# A minibinder for the helical face of the Prp protease

A cysteine sits among the aliphatic, aromatic and polar side chains of a mostly helical site on the ribosomal processing cysteine protease Prp, from an unclassified Spirochaetota bacterium. Against this target we follow an 89-residue minibinder. Nothing here is measured: every structure and every effect on binding is a prediction.

Target sequence: MIDIRLEIRRECLYVRAQGHSLFDKKGQDLVCCAVSTLVDSWFLSSDKLGGGKCEASRKDGFFEAEVSRTEKNDLLFRSLAVSLIPFSEQYPSHIKLCMEEKNGS

Starting binder: SNKEELKEHLAVMEARAKFPKKKMPDEFDAAMDVMKGMYVKQFQKFAKEAGLELSEEEAEKLFEKFKEAVKNGDEDITEKLLKLIEELN

Folding the sequences together gives this model.
């Protein structure tokens, strides 16, 4: 099971992903590999194209990132969400997706 | 424009597909096939936002062409996909 959390905050866009095979190249779990690809691609695109600050933390089975709010970063974050929604629906036993918009409370 | 946003989405999708090609080239087909449903829905959604329609069958054929183009290292994949989507409408 991979737990993915997407948050739209007033000042930033937030992603957290955690699971036992996350970012593990030797795993037989292709679903986990696909999730890692989506998250890595999103962060790299945000860093290269987004025009704002990006921070990330990685540990075994854990990824967390914040990117500043820009028009491009908002677009890239929506692209990630649009990717993850149908993916989580196809693999509900592998992926738990939580999405939230936090407006200052 | 909506067409410019479609082009940007296609470029993001292309860049994303290059990760499994780099990370696990021997498993590229399997990794992409796991993501097929996701790509099919993205093609349909982003095309619709640009005023273009794709049936599920058309989007699946587009996905297979996309997968092979990325696997082969083709150039201008985003531009070719945009043209194919427009030709289907």
């Amino acid at each position: 099971m991979i737990d993915i959390r997407l948050e739209i905050r007033r000042e930033c866009l937030y992603v957290r992903a955690q699971g036992h095979s996350l970012f593990d190249k030797k795993g037989q779990d292709l679903v986990c590999c696909a999730v890692s690809t989506l998250v890595d691609s999103w962060f790299l695109s945000s860093d290269k194209l987004g025009g704002g600050k990006c921070e990330a933390s990685r540990k075994d089975g854990f990824f967390e990132a914040e990117v500043s709010r820009t028009e491009k970063n908002d677009l890239l974050f929506r692209s990630l969400a649009v990717s993850l929604i149908p993916f989580s629906e196809q693999y509900p036993s592998h992926i738990k997706l939580c999405m939230e918009e936090k407006n200052g409370s | 424009s909506n067409k410019e946003e479609l082009k940007e989405h296609l470029a993001v999708m292309e860049a994303r597909a290059k990760f499994p090609k780099k990370k696990m080239p021997d498993e590229f087909d399997a990794a992409m096939d796991v993501m097929k449903g996701m790509y099919v829905k993205q093609f349909q959604k982003f095309a619709k936002e640009a005023g273009l329609e794709l049936s599920e069958e058309e989007a699946e054929k587009l996905f297979e062409k996309f997968k092979e183009a990325v696997k082969n290292g083709d150039e201008d994949i985003t531009e070719k996909l945009l043209k194919l989507i427009e030709e289907l409408n």

The starting binder finds no reliable position on the target. Each mutant is built on, and compared with, the best design so far, which I call the template.

## The binder's loop and helix flanks

The first mutant takes binder Glu27 to Arg, and its predicted affinity comes out far ahead of the start. The complex now has a defined pose, with this loop residue lying against target Leu30. Arginine's long aliphatic stem suits a leucine neighbor, and reversing the charge may also help. Arg27 enters the template.

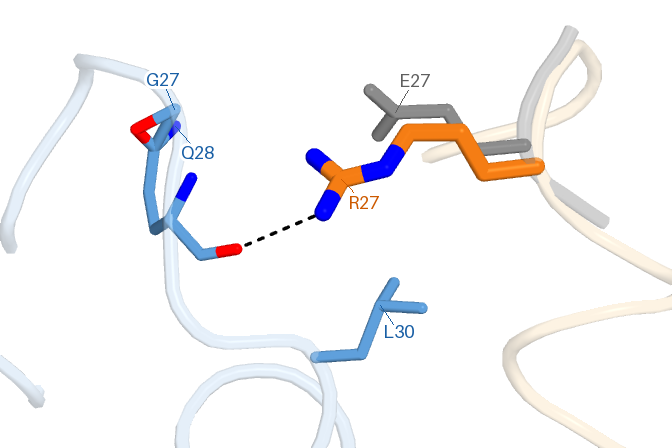
Binder Glu27 to Arg beside target Gly27, Gln28 and Leu30, with the old side chain gray, the new one orange and target residues blue. Throughout, dashed lines are the polar contacts of just the one model drawn; a bond that most other predictions lack is treated as absent in the text.

After Glu8 to Asn, in helix 1, the binder is predicted to bind more loosely. Glu8 forms a salt bridge with target Lys72 and rests on Leu75. The shorter, neutral Asn gives up the bridge and only grazes the leucine, so both charge and reach probably count. Glu8 stays.

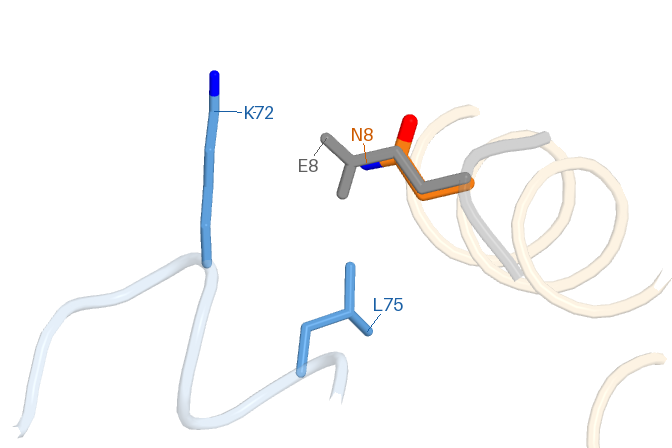
Binder Glu8 to Asn, with target Lys72 and Leu75.

With Lys45 to Glu, in helix 2, computed affinity decreases. One might expect the opposite, since Lys45 sits close to the like charge of target Arg78. But its methylenes also cover target Val82, whereas Glu hardly reaches that valine and makes no bridge to Arg78. I infer that the packing outweighs the repulsion, and the template keeps Lys45.

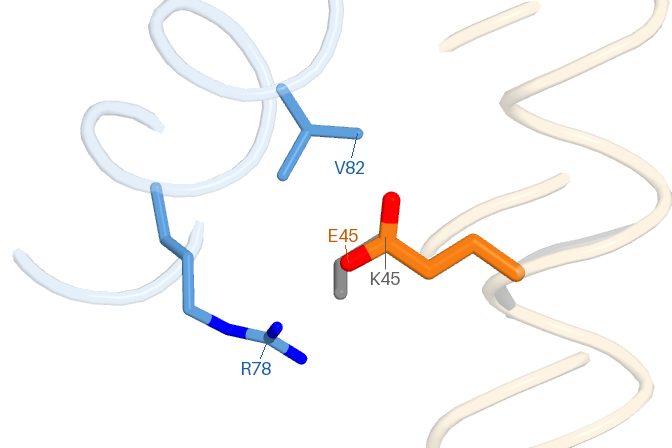
Binder Lys45 to Glu, with target Arg78 and Val82.

## Around target Leu30

Val34 to Thr makes for a worse binder in the model. Val34, in helix 2, nestles among target Leu30, Val31, Phe87 and Tyr91, with a backbone hydrogen bond to Tyr91. The similarly shaped Thr preserves all of this, so the contacts alone do not explain the loss. Most likely a hydroxyl is costly in such hydrophobic surroundings. Val34 remains.

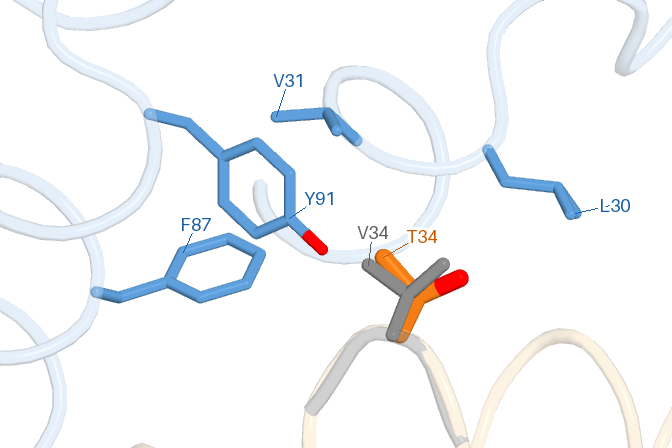
Binder Val34 to Thr, among target Leu30, Val31, Phe87 and Tyr91.

Modeling suggests that with Ala30 to Leu the binder loses a great deal of affinity. The alanine in helix 2 just brushes the target's own Leu30, and the new leucine packs against it. That looks like a gain, and the contacts offer no reason for the result. Perhaps the bulk crowds the neighboring loop. Ala30 is retained.

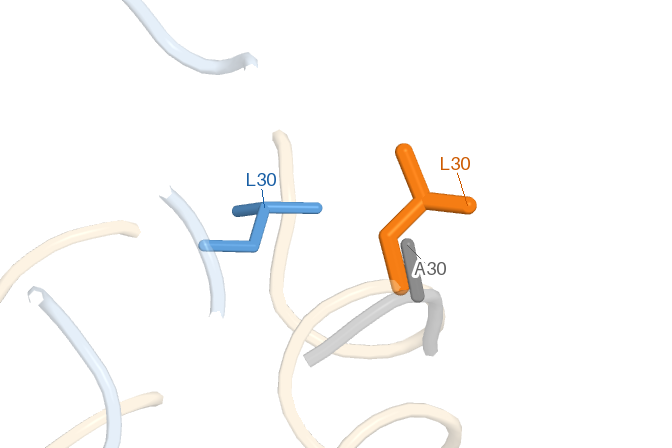
Binder Ala30 to Leu, facing target Leu30.

The predicted affinity of the Arg27 to His mutant falls far behind the template's. Where Arg lies along target Leu30, His leaves the binder without a dependable pose. A short, mostly neutral ring presumably replaces neither the reach nor the charge of arginine, which stays.

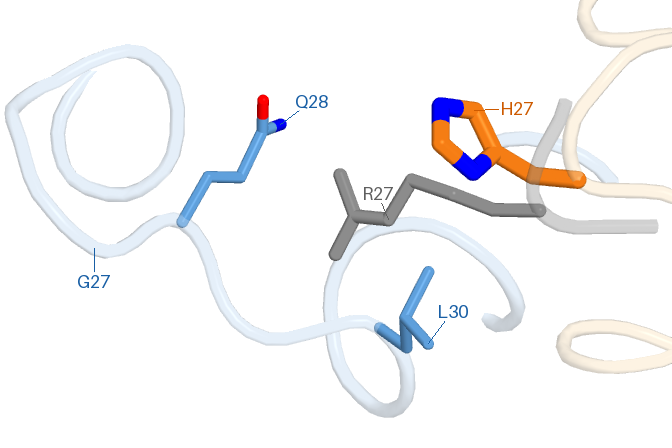
Binder Arg27 to His, near target Gly27, Gln28 and Leu30.

After Phe19 to Trp together with Arg27 to Glu, the binder is expected to bind much more loosely. In the template, Phe19 of helix 1 spreads over target Thr37, Asp40, Ser41 and Leu44, while Arg27 meets Leu30. The double mutant has no settled pose. Glu27 also goes with a missing pose in the starting binder, so we cannot judge Trp19 from this. Neither mutation is kept.

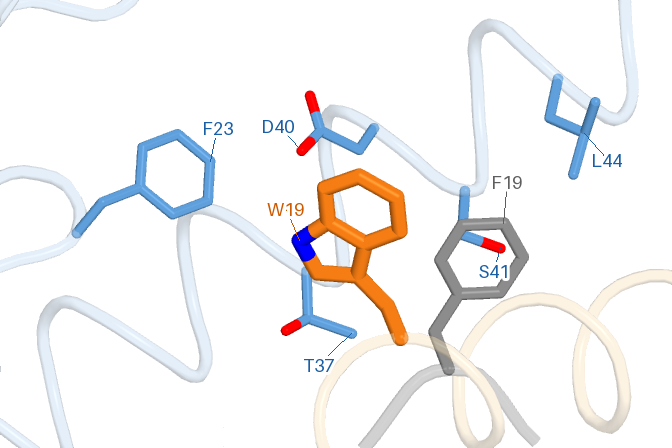
Binder Phe19 to Trp, with target Phe23, Thr37, Asp40, Ser41 and Leu44.

On changing Val34 to Ala, computed affinity drops sharply. The backbone hydrogen bond to target Tyr91 survives, and binder His9 gains one to target Arg78, but the packing against Leu30, Val31, Phe87 and Tyr91 disappears. Taken with Thr34, this suggests that the position needs both volume and a nonpolar surface. Val34 stays.

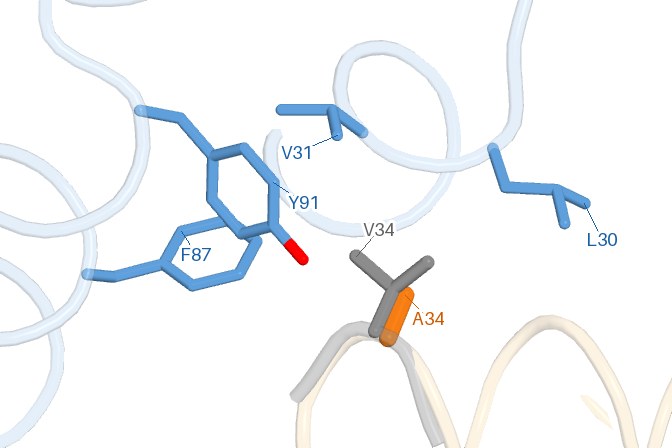
Binder Val34 to Ala, among target Leu30, Val31, Phe87 and Tyr91.

## Helix 1 and the adjoining loop

Arg16 to Lys is predicted to make a far worse binder. From helix 1, Arg16 packs against target Ser41, Ser79 and Leu80, and hydrogen-bonds to the Ser79 side chain and the backbone of Leu76 and Ser79. With Lys, no convincing pose emerges. Positive charge alone is evidently insufficient, and the shape and hydrogen-bonding pattern of the side chain may matter more. The template is unchanged.

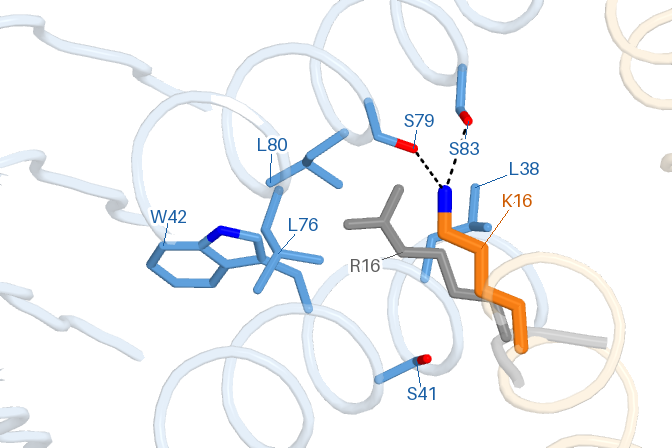
Binder Arg16 to Lys, with target Leu38, Ser41, Trp42, Leu76, Ser79, Leu80 and Ser83.

The model suggests that Glu8 to Ile combined with Arg27 to Phe costs the binder much of its affinity. Glu8 had paired with target Lys72 and touched Leu75, and Arg27 had covered Leu30; now the pose as a whole is uncertain. Both mutations swap a charge for a hydrophobe at positions already shown to be sensitive, so either could be responsible. Both are dropped.

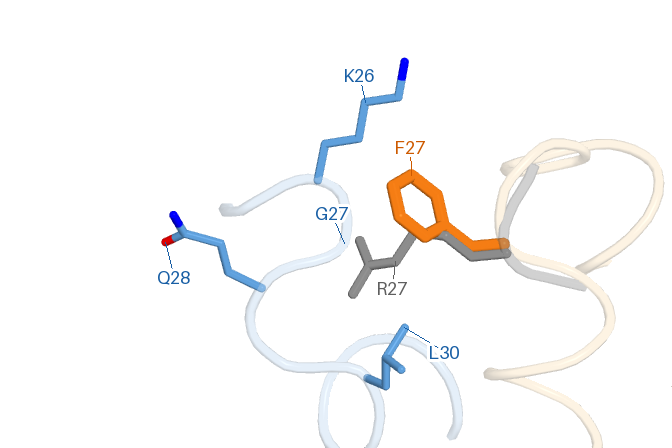
Binder Arg27 to Phe, near target Lys26, Gly27, Gln28 and Leu30.

## Helix 2 along target Arg78 to Gln90

With Gly37 to His and Glu49 to Asp, predicted affinity comes out about even with the template. His37 packs against target Gln90, which the glycine scarcely meets, and Asp49 preserves the salt bridge that Glu49 makes with target Arg78. Both positions may be tolerant, or opposite effects may cancel. Neither mutation is carried forward.

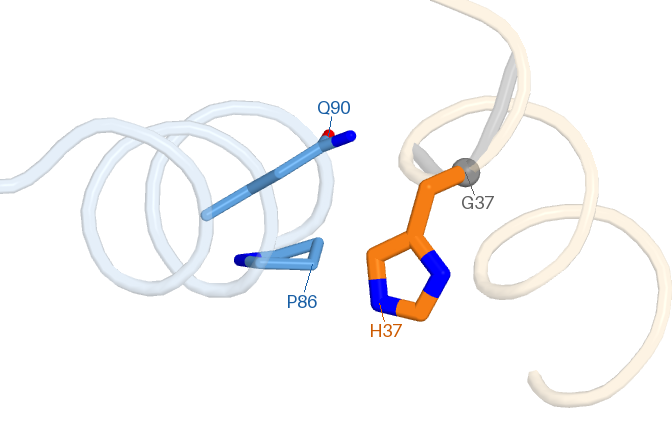
Binder Gly37 to His, with target Pro86 and Gln90.

After Gln42 to Met, the binder is predicted to bind much more tightly. Gln42 touches and hydrogen-bonds to target Ser83. Met gives up that bond but packs against both Ser83 and Val82, and a flexible nonpolar chain plausibly suits the valine better than an amide does. Helix 1 contacts shift too: binder Arg16 picks up target Trp42 and loses its bond to the Ser79 side chain, while binder Pro20 eases off target Thr37. Met42 joins the template.

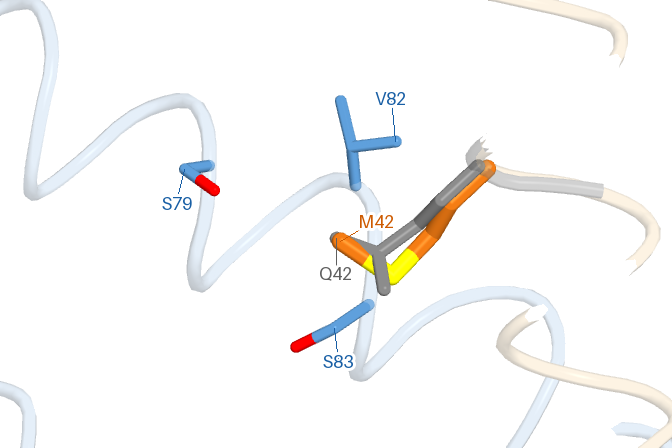
Binder Gln42 to Met, with target Ser79, Val82 and Ser83.

For Lys41 to Ile plus Met42 to Trp, computed affinity decreases steeply. In the template, Lys41 leans on target Pro86 and Met42 on Val82 and Ser83, but the mutant cannot be placed with confidence. A rigid indole may be too large where methionine fits, although the branched Ile could also be at fault. Lys41 and Met42 remain.

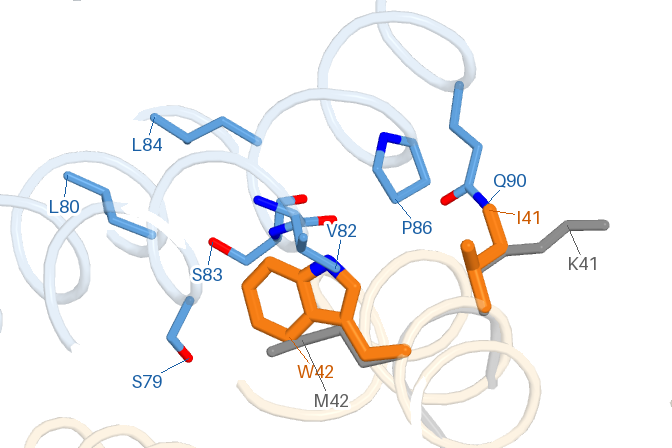
Binder Met42 to Trp and Lys41 to Ile, laid onto the template's pose beside target Ser79, Leu80, Val82, Ser83, Leu84, Pro86 and Gln90.

## Across target Cys33 to Leu44

Glu8 to Arg with Phe19 to Val makes for a weaker predicted binder. Arg8 still rests on target Leu75 and trades the Lys72 salt bridge for one with Glu71. Val19 reaches only target Thr37, abandoning the ring's contacts with Asp40, Ser41 and Leu44. Binder Arg16 also shifts from target Ser41 to Leu80. I suspect the lost aromatic surface, but the mutations are not tested apart. Neither is adopted.

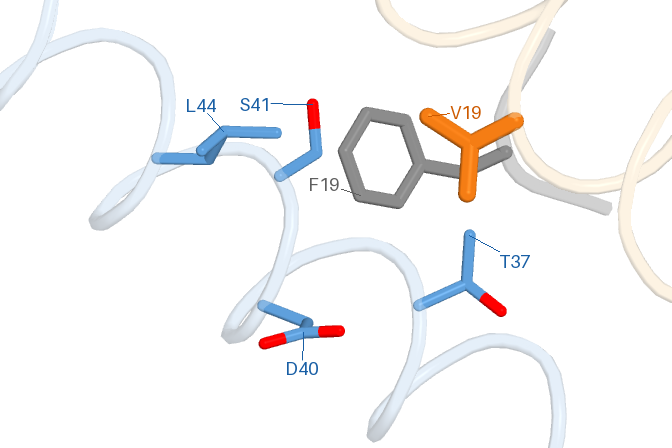
Binder Phe19 to Val, with target Thr37, Asp40, Ser41 and Leu44.

Modeling indicates that Met24 to Asn brings a large loss of affinity. Met24 extends from the binder's loop onto target Cys33, a comfortable nonpolar pairing, whereas the short, polar Asn makes no lasting contact. Binder Arg16 regains its bond to target Ser79, and Phe19 and Pro20 settle on target Thr37, but apparently these do not compensate. Met24 stays.

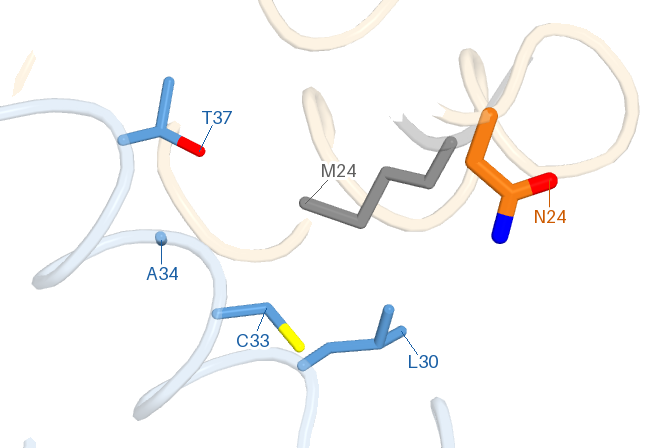
Binder Met24 to Asn, with target Leu30, Cys33, Ala34 and Thr37.

With Arg16 to Gln and Pro20 to Leu, predicted affinity comes out ahead of the template. Gln16 packs against target Leu38, replacing arginine's contacts with Ser41, Trp42 and the Leu76 backbone. Leu20 lies on target Thr37, which the proline only skims. Binder Phe19 also gains Thr37, and Val12 moves from target Leu76 to Ser79. Removing a proline may steady helix 1, and a neutral residue may be easier to bury at position 16, but credit belongs to the pair. Both are kept.

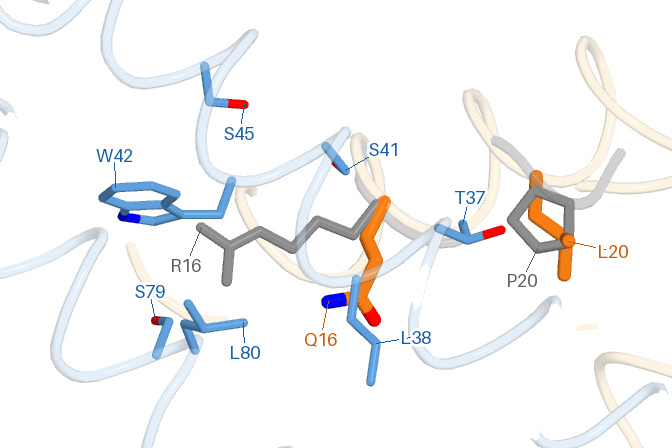
Binder Arg16 to Gln and Pro20 to Leu, with target Thr37, Leu38, Ser41, Trp42, Ser45, Ser79 and Leu80.

## The assembled interface

The best design carries Gln16, Leu20, Arg27 and Met42. It has a confidently modeled interface and is predicted to bind far better than the start.

Final binder: SNKEELKEHLAVMEAQAKFLKKKMPDRFDAAMDVMKGMYVKMFQKFAKEAGLELSEEEAEKLFEKFKEAVKNGDEDITEKLLKLIEELN

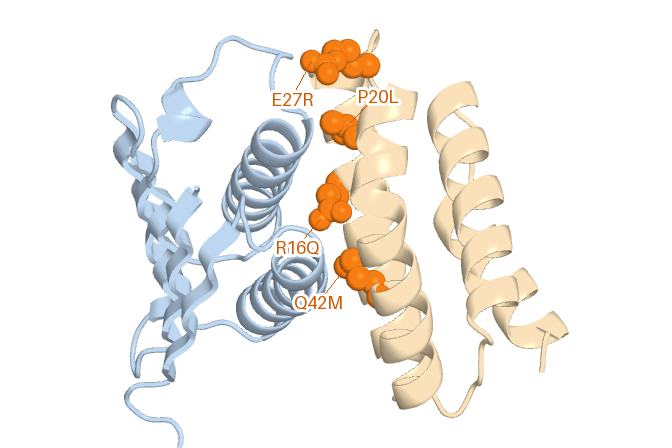
The whole final complex, with the target pale blue, the binder pale orange and side chains that differ from the start as orange spheres.

The predictions favor a largely nonpolar center. Binder Val34 fills the patch formed by target Leu30, Val31, Phe87 and Tyr91, and Met42 covers target Val82 and Ser83. Between them, the untested Met35 and Met38 both meet target Phe87. On helix 1, the favored arrangement is aromatic Phe19 across target Thr37 to Leu44, with Gln16 and Leu20 as a pair against Leu38 and Thr37.

Around that center, the models prefer long side chains: binder Met24 on target Cys33, Glu8 paired with Lys72, Lys45 over Val82, and Arg27 along Leu30, where it now also hydrogen-bonds to the target's Gly27 backbone. An acid at binder position 49 pairs with target Arg78. The predictions disfavor a smaller or polar residue at binder position 34, leucine's bulk at 30, short polar replacements at 8 and 24, Lys at 16, Glu at 45, and Glu or His at 27.